# A nanobody interface on a bacterial phasin domain

## The target and its site

The target is a bacterial phasin domain-containing protein, of which the sequence here may be a single domain.

Target sequence: MYTEFFKTFSDQTEKNFEPYIKFNKLVTKNVEVLTELQLNAIRTYSDLGLAQMKAASEIKDVTSLTSFNSQQLGVLNKLSQQMMDDSKKLQNIAKEFKDDVEKLASENLKTVTPA

The site is helical and spans two stretches of the target, Lys29 to Asn40 and Asp85 to Asp100. Both mix charged side chains, such as Glu32, Glu36, Lys89 and Glu96, with hydrophobic ones, such as Val33, Leu37 and Ile93. The binder is a nanobody of 126 residues, numbered sequentially rather than by an antibody scheme.

Starting design: QVQLQESGGGLVQAGGSLRLSCAASGNILNIVLMGWYRQAPGKERELVASITLLGRTDYADSVKGRFTISRDNAKNTVYLQMNSLKPEDTAVYYCAAMTFQTYSSNPGNPDVYAYWGQGTQVTVSS

Folding the sequences together gives this model.
């Protein structure tokens, strides 16, 4: 019967594609977390930039100019620290993806070559 | 530092509904995922539901179709709408937050959550 043939073929096709479907879901999850990190980074760096623009716009005398200039090394240090923190977050996300891919590959070998 | 404040727990009859809230404050841009855990007496904590910044949700099989997790990014608050409550849903419910620094792709592993609320009791009478 056509219905039973297509069902059997569809079931076998799904089993053959299951490792690829799992891998695609894993990639999608990783892209989502990278996107989340990028959105948070954009917000963080934009907030820093707007704060600097506001501080610059409030310069009106020698005192406020001196105060603005004295803060600039601290701003650069904060920016550098934020970039280092974002790099560590990226390294952790990459490690998690690598570990997840290795785990999926190990499960696929067990499925293909039963003991 | 992130502070998590739960609210909305209480006593309800079976078949009833509750809505839990978890307000996050502090360094919230470090949070990648928030979740609800529950712990019944004598049992280990188990994931009930989780939600990412972009809105992807995961649910425990025992609550699918009955519970809904959602978030309000403007208020930094995550909600758990619990419908069709059963006596086996009785537990202390905890809000938890995962950070990018300890990110894991497994939201059901409680060890990777950096921040926890104090918990709110949900009791479902038969």
């Amino acid at each position: 019967m056509y219905t039973e043939f297509f069902k059997t073929f569809s079931d076998q096709t799904e089993k053959n594609f299951e490792p690829y479907i799992k891998f695609n879901k894993l990639v999608t999850k990783n892209v989502e977390v990278l996107t989340e990190l990028q959105l948070n980074a954009i917000r963080t760096y934009s907030d820093l930039g707007l704060a600097q623009m506001k501080a610059a716009s409030e310069i009106k005398d020698v005192t406020s100019l001196t105060s603005f200039n004295s803060q600039q090394l601290g701003v650069l240090n904060k920016l550098s620290q934020q970039m280092m923190d974002d790099s560590k977050k990226l390294q952790n996300i990459a490690k998690e993806f690598k570990d997840d891919v290795e785990k999926l590959a190990s499960e696929n070998l067990k499925t293909v070559t039963p003991a | 530092q992130v502070q998590l404040q739960e609210s909305g727990g209480g006593l309800v009859q079976a078949g009833g509904s509750l809505r839990l809230s978890c307000a996050a404050s502090g360094n919230i841009l470090n949070i990648v995922l928030m979740g609800w855990y529950r712990q019944a007496p004598g049992k280990e904590r188990e994931l009930v539901a989780s939600i990412t910044l972009l809105g992807r949700t995961d649910y425990a099989d025992s609550v699918k179709g009955r519970f809904t997790i959602s978030r309000d990014n403007a208020k930094n608050t995550v909600y758990l709408q619990m419908n069709s409550l059963k006596p086996e849903d009785t537990a202390v419910y905890y809000c938890a937050a995962m950070t990018f620094q300890t990110y894991s792709s497994n939201p059901g592993n409680p060890d990777v959550y950096a921040y926890w609320g104090q918990g709110t009791q949900v009791t479902v009478s038969s």

All structures and binding outcomes described here come from computational prediction, not from measurement.

At the start, the nanobody's CDR1 loop reaches the target's Asn40 and Lys89, and CDR2 lies against Glu32 and Glu36. CDR3 spans both stretches, with its Phe100 resting on the target's Val33, Glu36, Leu37 and Lys89. Each round makes its replacements in the best design so far, called the working design, and is compared with it. Throughout, replaced residues belong to the nanobody and the residues they contact belong to the target.

## CDR3 and the neighbouring loops

Round 1 changes Thr102 to Arg and Ser105 to Glu. Thr102 only grazes Asn92, while Ser105 hydrogen-bonds to Asp100. Predicted affinity falls sharply, and the variant has no reliable pose. A glutamate beside the target's Asp100 would bring negative charges together, a plausible cause, although the bulky arginine may also contribute.

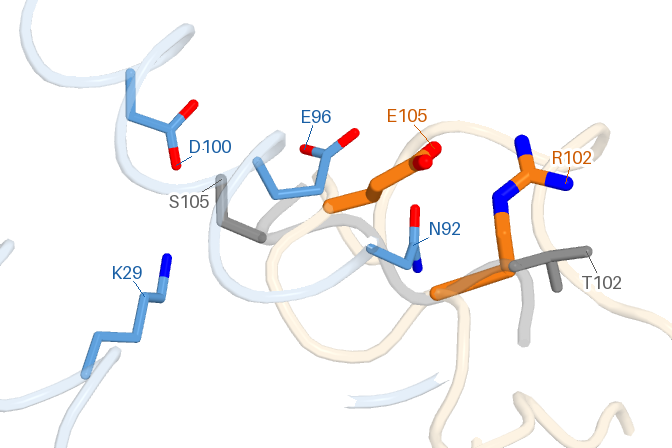
Ser105 to Glu and Thr102 to Arg, overlaid on the earlier pose, with old side chains in gray, new ones in orange and the target's Lys29, Asn92, Glu96 and Asp100 in blue. In every panel, a dashed line is a polar contact in that particular model; the description keeps to bonds found in a majority of the models.

Round 2 changes Leu29 to Gln and Gln101 to Tyr. Leu29 makes a backbone hydrogen bond to Asn40; Gln101 lies against Lys89 and makes a backbone bond to Asn92. Predicted binding is stronger, and the variant becomes the working design. Tyr101 keeps the same contacts, whereas Gln29 hardly reaches Asn40. An aromatic ring may cover the hydrocarbon stem of Lys89 better, but the contacts do not show where the gain arises.

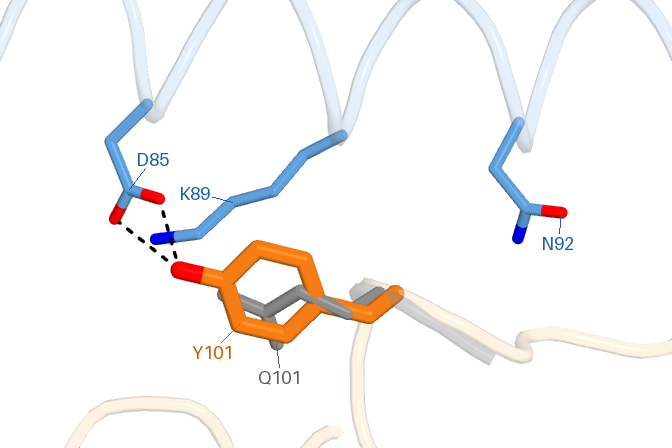
Gln101 to Tyr, with the target's Asp85, Lys89 and Asn92.

In round 3 the replacements are Arg56 to Lys and Tyr103 to Phe. Arg56 forms a salt bridge with Glu32, close to the like charge of Lys29. Tyr103 rests on Val33 and Glu96, with a backbone bond to Asn92. Predicted binding is far weaker, with no dependable placement. Both changes are conservative, so arginine's broad charged tip or tyrosine's hydroxyl may matter.

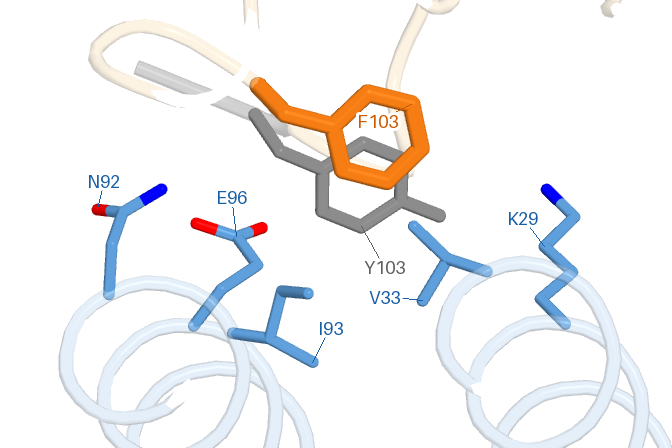
Tyr103 to Phe, overlaid on the earlier pose near the target's Val33, Ile93 and Glu96.

Round 4 takes Leu54 to Asn and Tyr103 to Lys. Leu54 packs against Thr35 and Glu36 and makes a backbone bond to the latter; Tyr103 covers Val33 and Glu96. A large fall in predicted affinity follows, and the pose is uncertain. Both replacements give up nonpolar surface, which a lysine near Glu96 apparently cannot make up for.

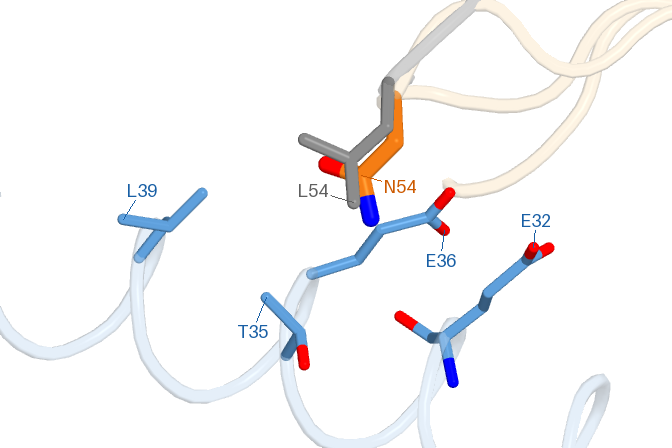
Leu54 to Asn, overlaid on the earlier pose near the target's Glu32, Thr35, Glu36 and Leu39.

## Around the target's Glu32, Glu36 and Asn92

Round 5 changes Gln29 to Ser and Leu53 to Gln. Gln29 makes only marginal contact with Asn40, and Leu53 leans on Glu36. Predicted affinity rises, and both replacements are carried forward. Ser29 remains marginal, but Gln53 adds a backbone hydrogen bond to Glu36, and the nanobody's Thr52 gains a bond to Glu32. A polar side chain may suit this acidic patch better, though the serine's share is unknown.

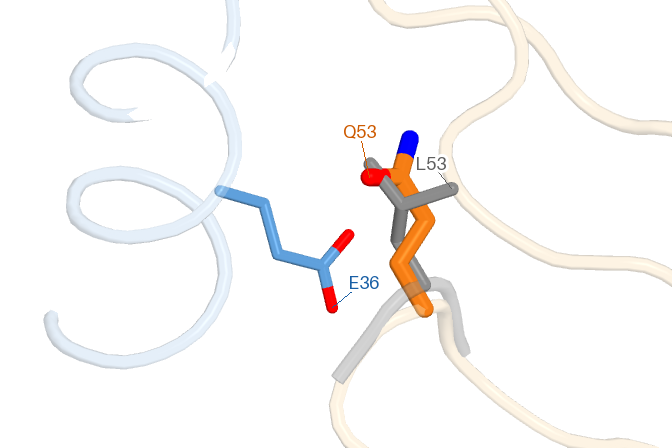
Leu53 to Gln, with the target's Glu36.

Round 6 pairs Arg56 to Asp with Thr102 to Tyr. Arg56 lies along Lys29 and Glu32, forming its salt bridge with the glutamate, while Thr102 brushes Asn92. Predicted binding is much weaker, and no pose can be trusted. Reversing the charge probably turns attraction to Glu32 into repulsion, and the tyrosine could add crowding.

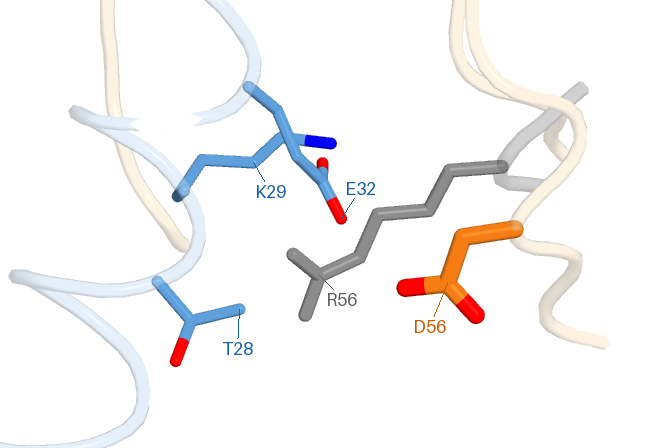
Arg56 to Asp, with the target's Thr28, Lys29 and Glu32.

In round 7 the replacements are Tyr101 to Phe and Ser104 to Arg. Tyr101 sits on Lys89 with a backbone bond to Asn92, and Ser104 scarcely meets Glu96. Predicted binding is stronger, making this the working design. Phe101 keeps the earlier contacts and extends its packing to Asp85 and Lys88. Arg104 lies against Glu96, forms a salt bridge with it and hydrogen-bonds to Asn92. Broader ring packing and a long, complementary cation could each explain the gain.

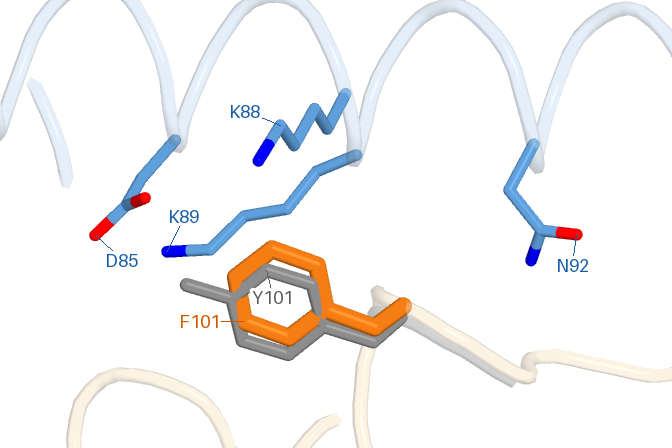
Tyr101 to Phe, with the target's Asp85, Lys88, Lys89 and Asn92.

Round 8 changes Thr52 to Val and Ser105 to Gly. In the working design, Thr52 hydrogen-bonds to Glu36, while Ser105 bonds to Glu96 and Asp100 and makes backbone bonds to Lys29 and Glu96. Predicted affinity falls steeply, leaving the placement unresolved. Each replacement removes a hydroxyl that faces a carboxylate. Since valine nearly matches threonine in shape, any cost at position 52 is probably from the lost bond.

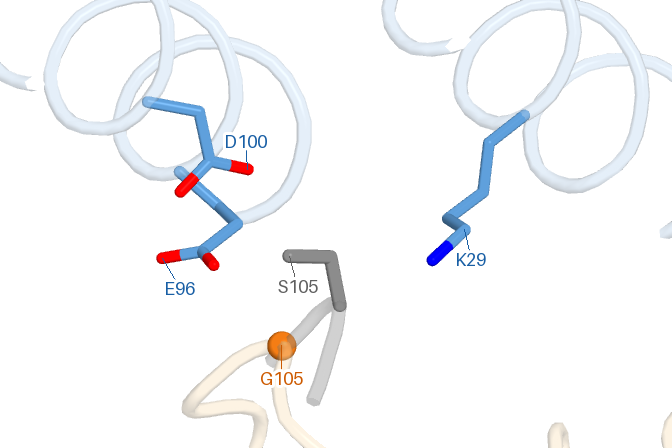
Ser105 to Gly, overlaid on the earlier pose near the target's Lys29, Glu96 and Asp100.

## Around the target's Val33 and Asn40

Round 9 takes Ser29 to Ala and Tyr103 to Thr. Ser29 now has a backbone bond to Asn40, and Tyr103 still spans Val33 and Glu96. The variant is predicted to bind far more weakly and lacks a credible pose. Alanine could preserve a backbone bond, so the likelier cause is that threonine is too short to stand in for the ring.

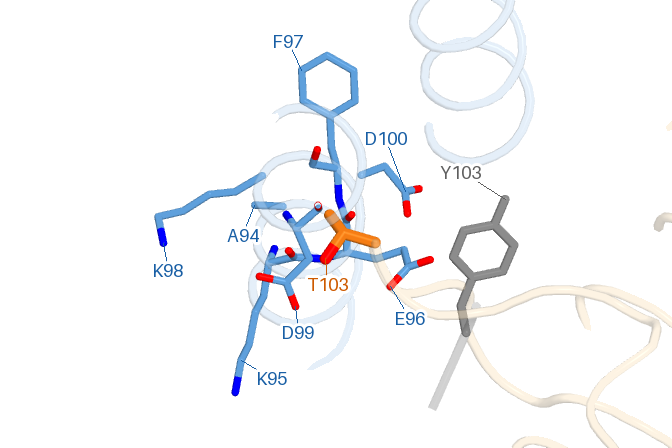
Tyr103 to Thr, overlaid on the earlier pose near the target's Lys95, Glu96, Phe97 and Asp100.

Round 10 changes Val32 to Ile and Arg56 to Trp. The nanobody's Val32 touches Val33, and Arg56 has its salt bridge to Glu32, with Lys29 alongside. Predicted binding is weaker, though a pose survives. Ile32 reaches Glu36 as well as Val33, and Trp56 lies on Glu32 without a salt bridge. Elsewhere, Leu54 gains contact with Leu39 and Phe100 with Asn40, while Gln53 stops packing against Glu36 and Phe100 leaves Val33. The added packing seems not to repay these losses.

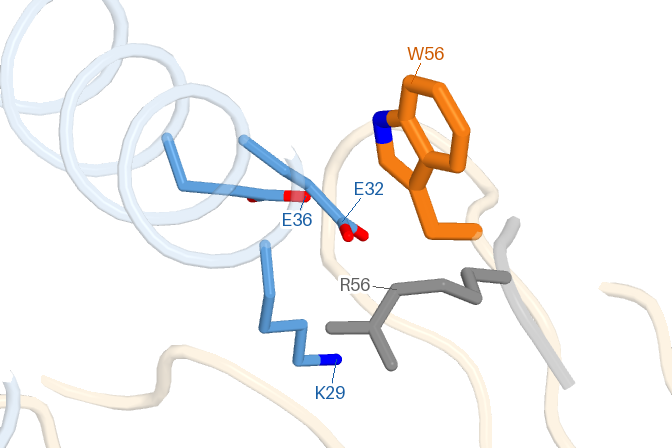
Arg56 to Trp, with the target's Lys29, Glu32 and Glu36.

Round 11 combines Thr102 to Ser with Tyr103 to Phe. Thr102 is at the edge of contact with Asn92, and Tyr103 rests on Val33 and Glu96. Predicted affinity falls heavily, with no settled pose. Phe103 has now accompanied a large loss with different partners, which points toward the tyrosine's hydroxyl. The contacts show no bond from that group, however, so its role is unexplained.

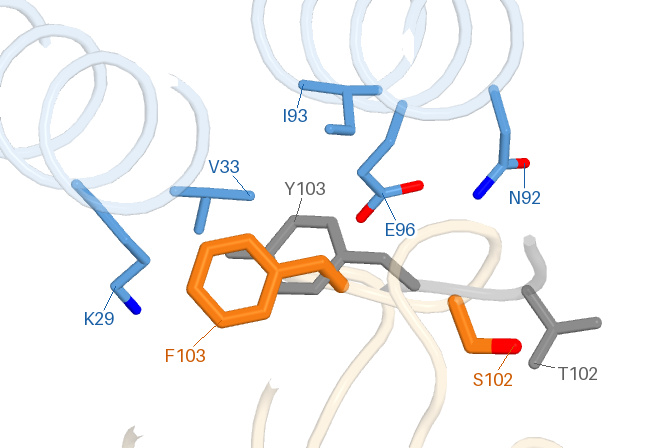
Tyr103 to Phe and Thr102 to Ser, overlaid on the earlier pose near the target's Val33, Asn92, Ile93 and Glu96.

In round 12 the replacements are Ser29 to Tyr and Tyr103 to Asp. Ser29 supplies the backbone bond to Asn40, and Tyr103 the packing against Val33 and Glu96. Predicted binding is much weaker, and the nanobody cannot be placed reliably. Aspartate removes the ring and brings a negative charge toward Glu96, which may be enough whatever Tyr29 does.

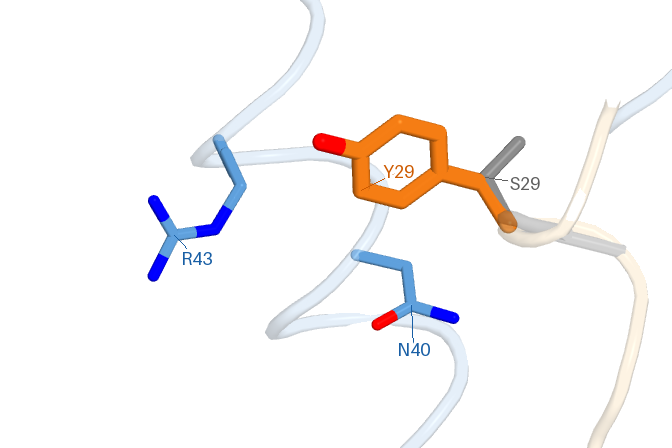
Ser29 to Tyr, overlaid on the earlier pose near the target's Asn40 and Arg43.

## CDR3 along the target's Asp85 to Asp100

Round 13 changes Ser29 to Met and Ser105 to Gly. Ser29 bonds to Asn40, and Ser105 to Lys29, Glu96 and Asp100. Again predicted affinity falls sharply and the pose is in doubt. Position 29 has already accommodated the long side chains of leucine and glutamine, so suspicion falls on Gly105, which lacks the hydroxyl and may loosen the loop.

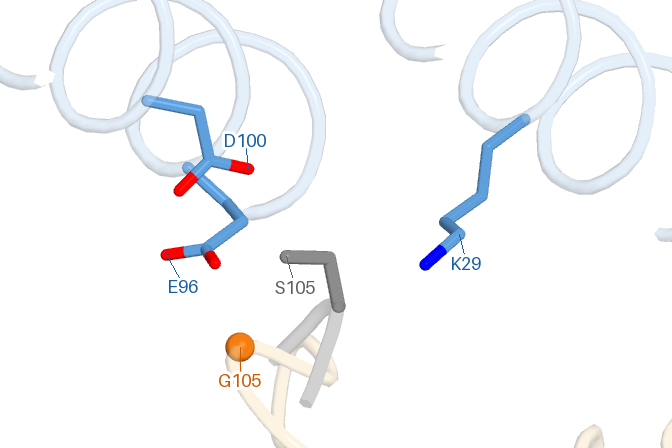
Ser105 to Gly, overlaid on the earlier pose beside the target's Lys29, Glu96 and Asp100.

Round 14 takes Tyr103 to Asp and Ser105 to Arg. Both original residues contact Glu96, with Tyr103 also on Val33 and Ser105 also bonded to Lys29 and Asp100. The result is far weaker predicted binding and no trustworthy pose. Arginine complements the nearby acids in charge but may be too large for the serine's place, and Asp103 could account for the loss alone.

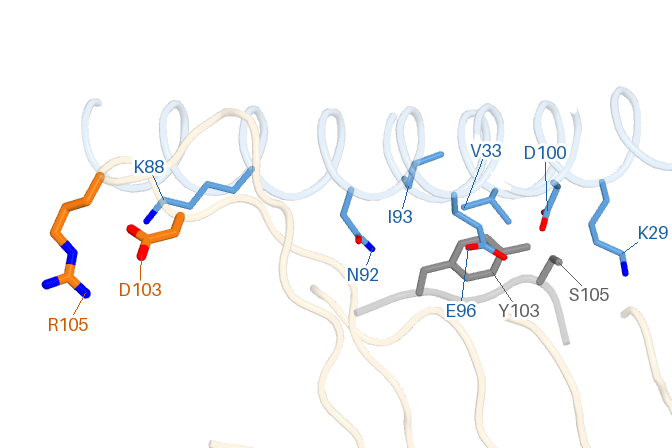
Tyr103 to Asp and Ser105 to Arg, overlaid on the earlier pose near the target's Lys29, Val33, Glu96 and Asp100.

Round 15 changes Phe101 to Leu and Tyr103 to Leu. Phe101 covers Asp85, Lys88 and Lys89, Tyr103 covers Val33 and Glu96, and both make backbone bonds to Asn92. Predicted affinity falls a long way, and no clear pose emerges. Leucine is hydrophobic but smaller and not flat, suggesting that shape matters at one or both positions.

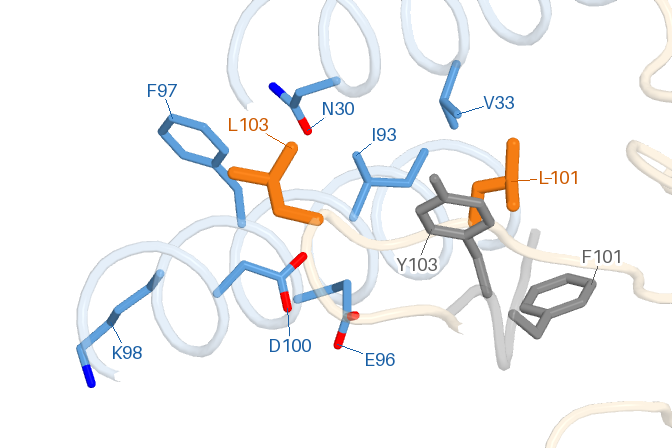
Tyr103 to Leu and Phe101 to Leu, overlaid on the earlier pose near the target's Val33, Ile93 and Glu96.

Round 16 pairs Phe101 to Leu with Arg104 to Tyr. Phe101 packs along Asp85, Lys88 and Lys89, while Arg104 bonds to Asn92 and pairs with Glu96. Predicted binding is far weaker, with the placement uncertain. Tyrosine cannot form the salt bridge, but earlier designs held a pose with serine there, so poor fit of either new side chain probably contributes.

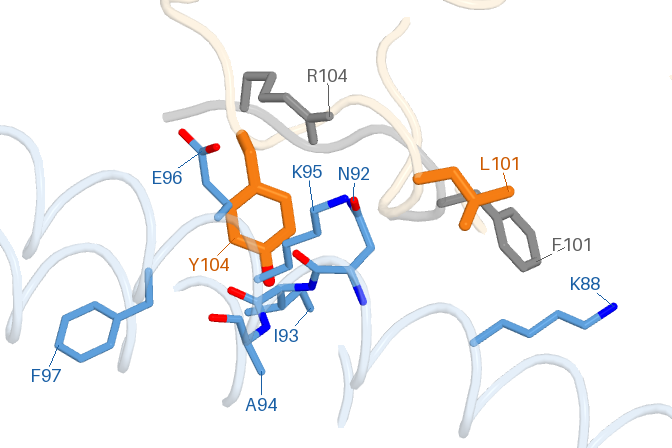
Arg104 to Tyr and Phe101 to Leu, overlaid on the earlier pose near the target's Lys88, Asn92 and Glu96.

In round 17 the replacements are Leu54 to Tyr and Phe101 to Ile. Leu54 sits on Thr35 and Glu36, and Phe101 on Asp85, Lys88 and Lys89. Predicted affinity falls steeply, and there is no dependable pose. Tyrosine may crowd the target helix, while isoleucine, branched near the backbone, may fit poorly where unbranched glutamine and aromatic rings are accepted.

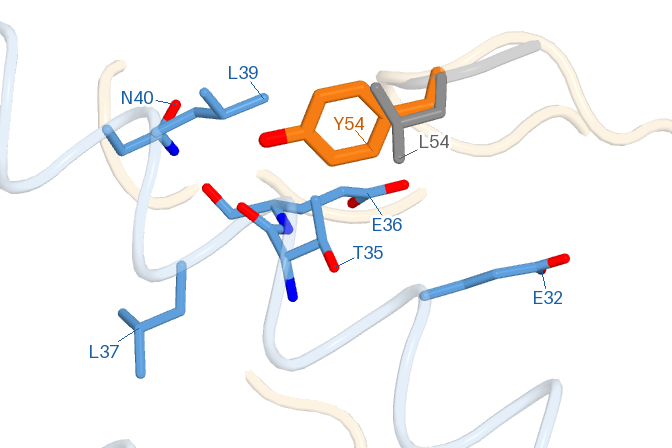
Leu54 to Tyr, overlaid on the earlier pose near the target's Thr35, Glu36 and Leu39.

Round 18 changes Tyr103 to His and Arg104 to Gly. Tyr103 lies on Val33 and Glu96, and Arg104 engages Asn92 and Glu96. Predicted binding is much weaker, again without a reliable pose. Histidine offers a smaller, more polar ring and glycine no side chain, so the pair probably gives up much of the hold on Glu96.

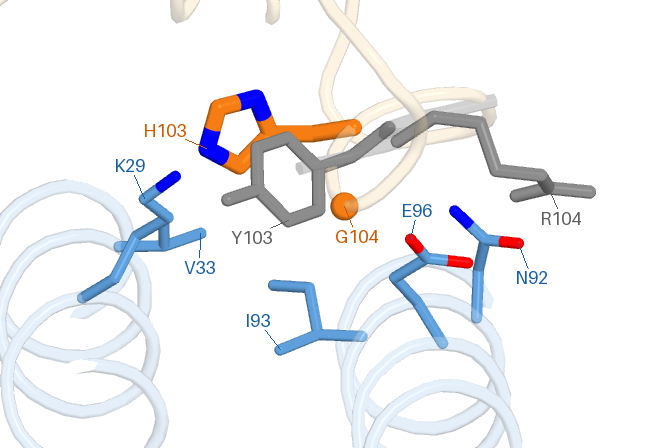
Tyr103 to His and Arg104 to Gly, overlaid on the earlier pose near the target's Val33, Asn92 and Glu96.

## The interface as a whole

The best design is the one from round 7. It differs from the start by Leu29 to Ser, Leu53 to Gln, Gln101 to Phe and Ser104 to Arg. Its predicted binding is far stronger than that of the starting design, and its interface is modelled with confidence.

Final design: QVQLQESGGGLVQAGGSLRLSCAASGNISNIVLMGWYRQAPGKERELVASITQLGRTDYADSVKGRFTISRDNAKNTVYLQMNSLKPEDTAVYYCAAMTFFTYRSNPGNPDVYAYWGQGTQVTVSS

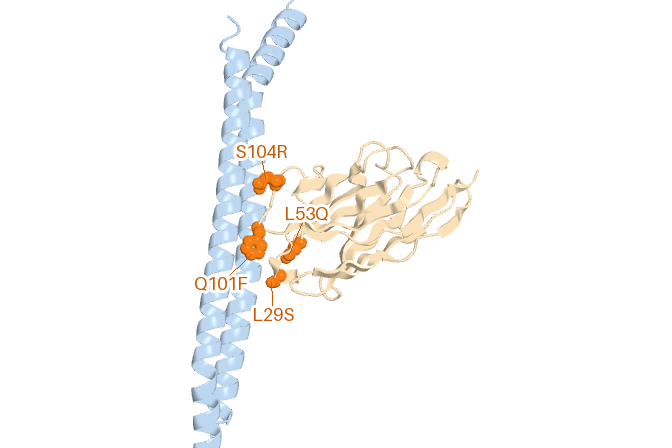
The whole final complex, with the target in pale blue, the nanobody in pale orange and the side chains that differ from the start as orange spheres.

Because replacements always come in pairs, the preferences at single positions are inferences. In CDR3, the predictions favor aromatic rings: Phe101 over the target's Asp85, Lys88 and Lys89, Tyr103 over Val33 and Glu96, and the untested Phe100 between the two stretches. All three also make backbone bonds to Asn92. Every variant lacking Tyr103 has far weaker predicted binding, even with phenylalanine in its place.

Against the target's acids, the predictions favor cations and hydrogen-bond donors: Arg56 at Glu32, Thr52 and Gln53 at Glu36, Arg104 at Glu96, and the small Ser105 at Glu96 and Asp100. Leu54 supplies compact nonpolar packing on Thr35 and Glu36, while position 29 appears more tolerant. The predictions disfavor acidic side chains at positions 56, 103 and 105, branched aliphatic ones at 101, and removal of the hydroxyls at 52, 103 and 105.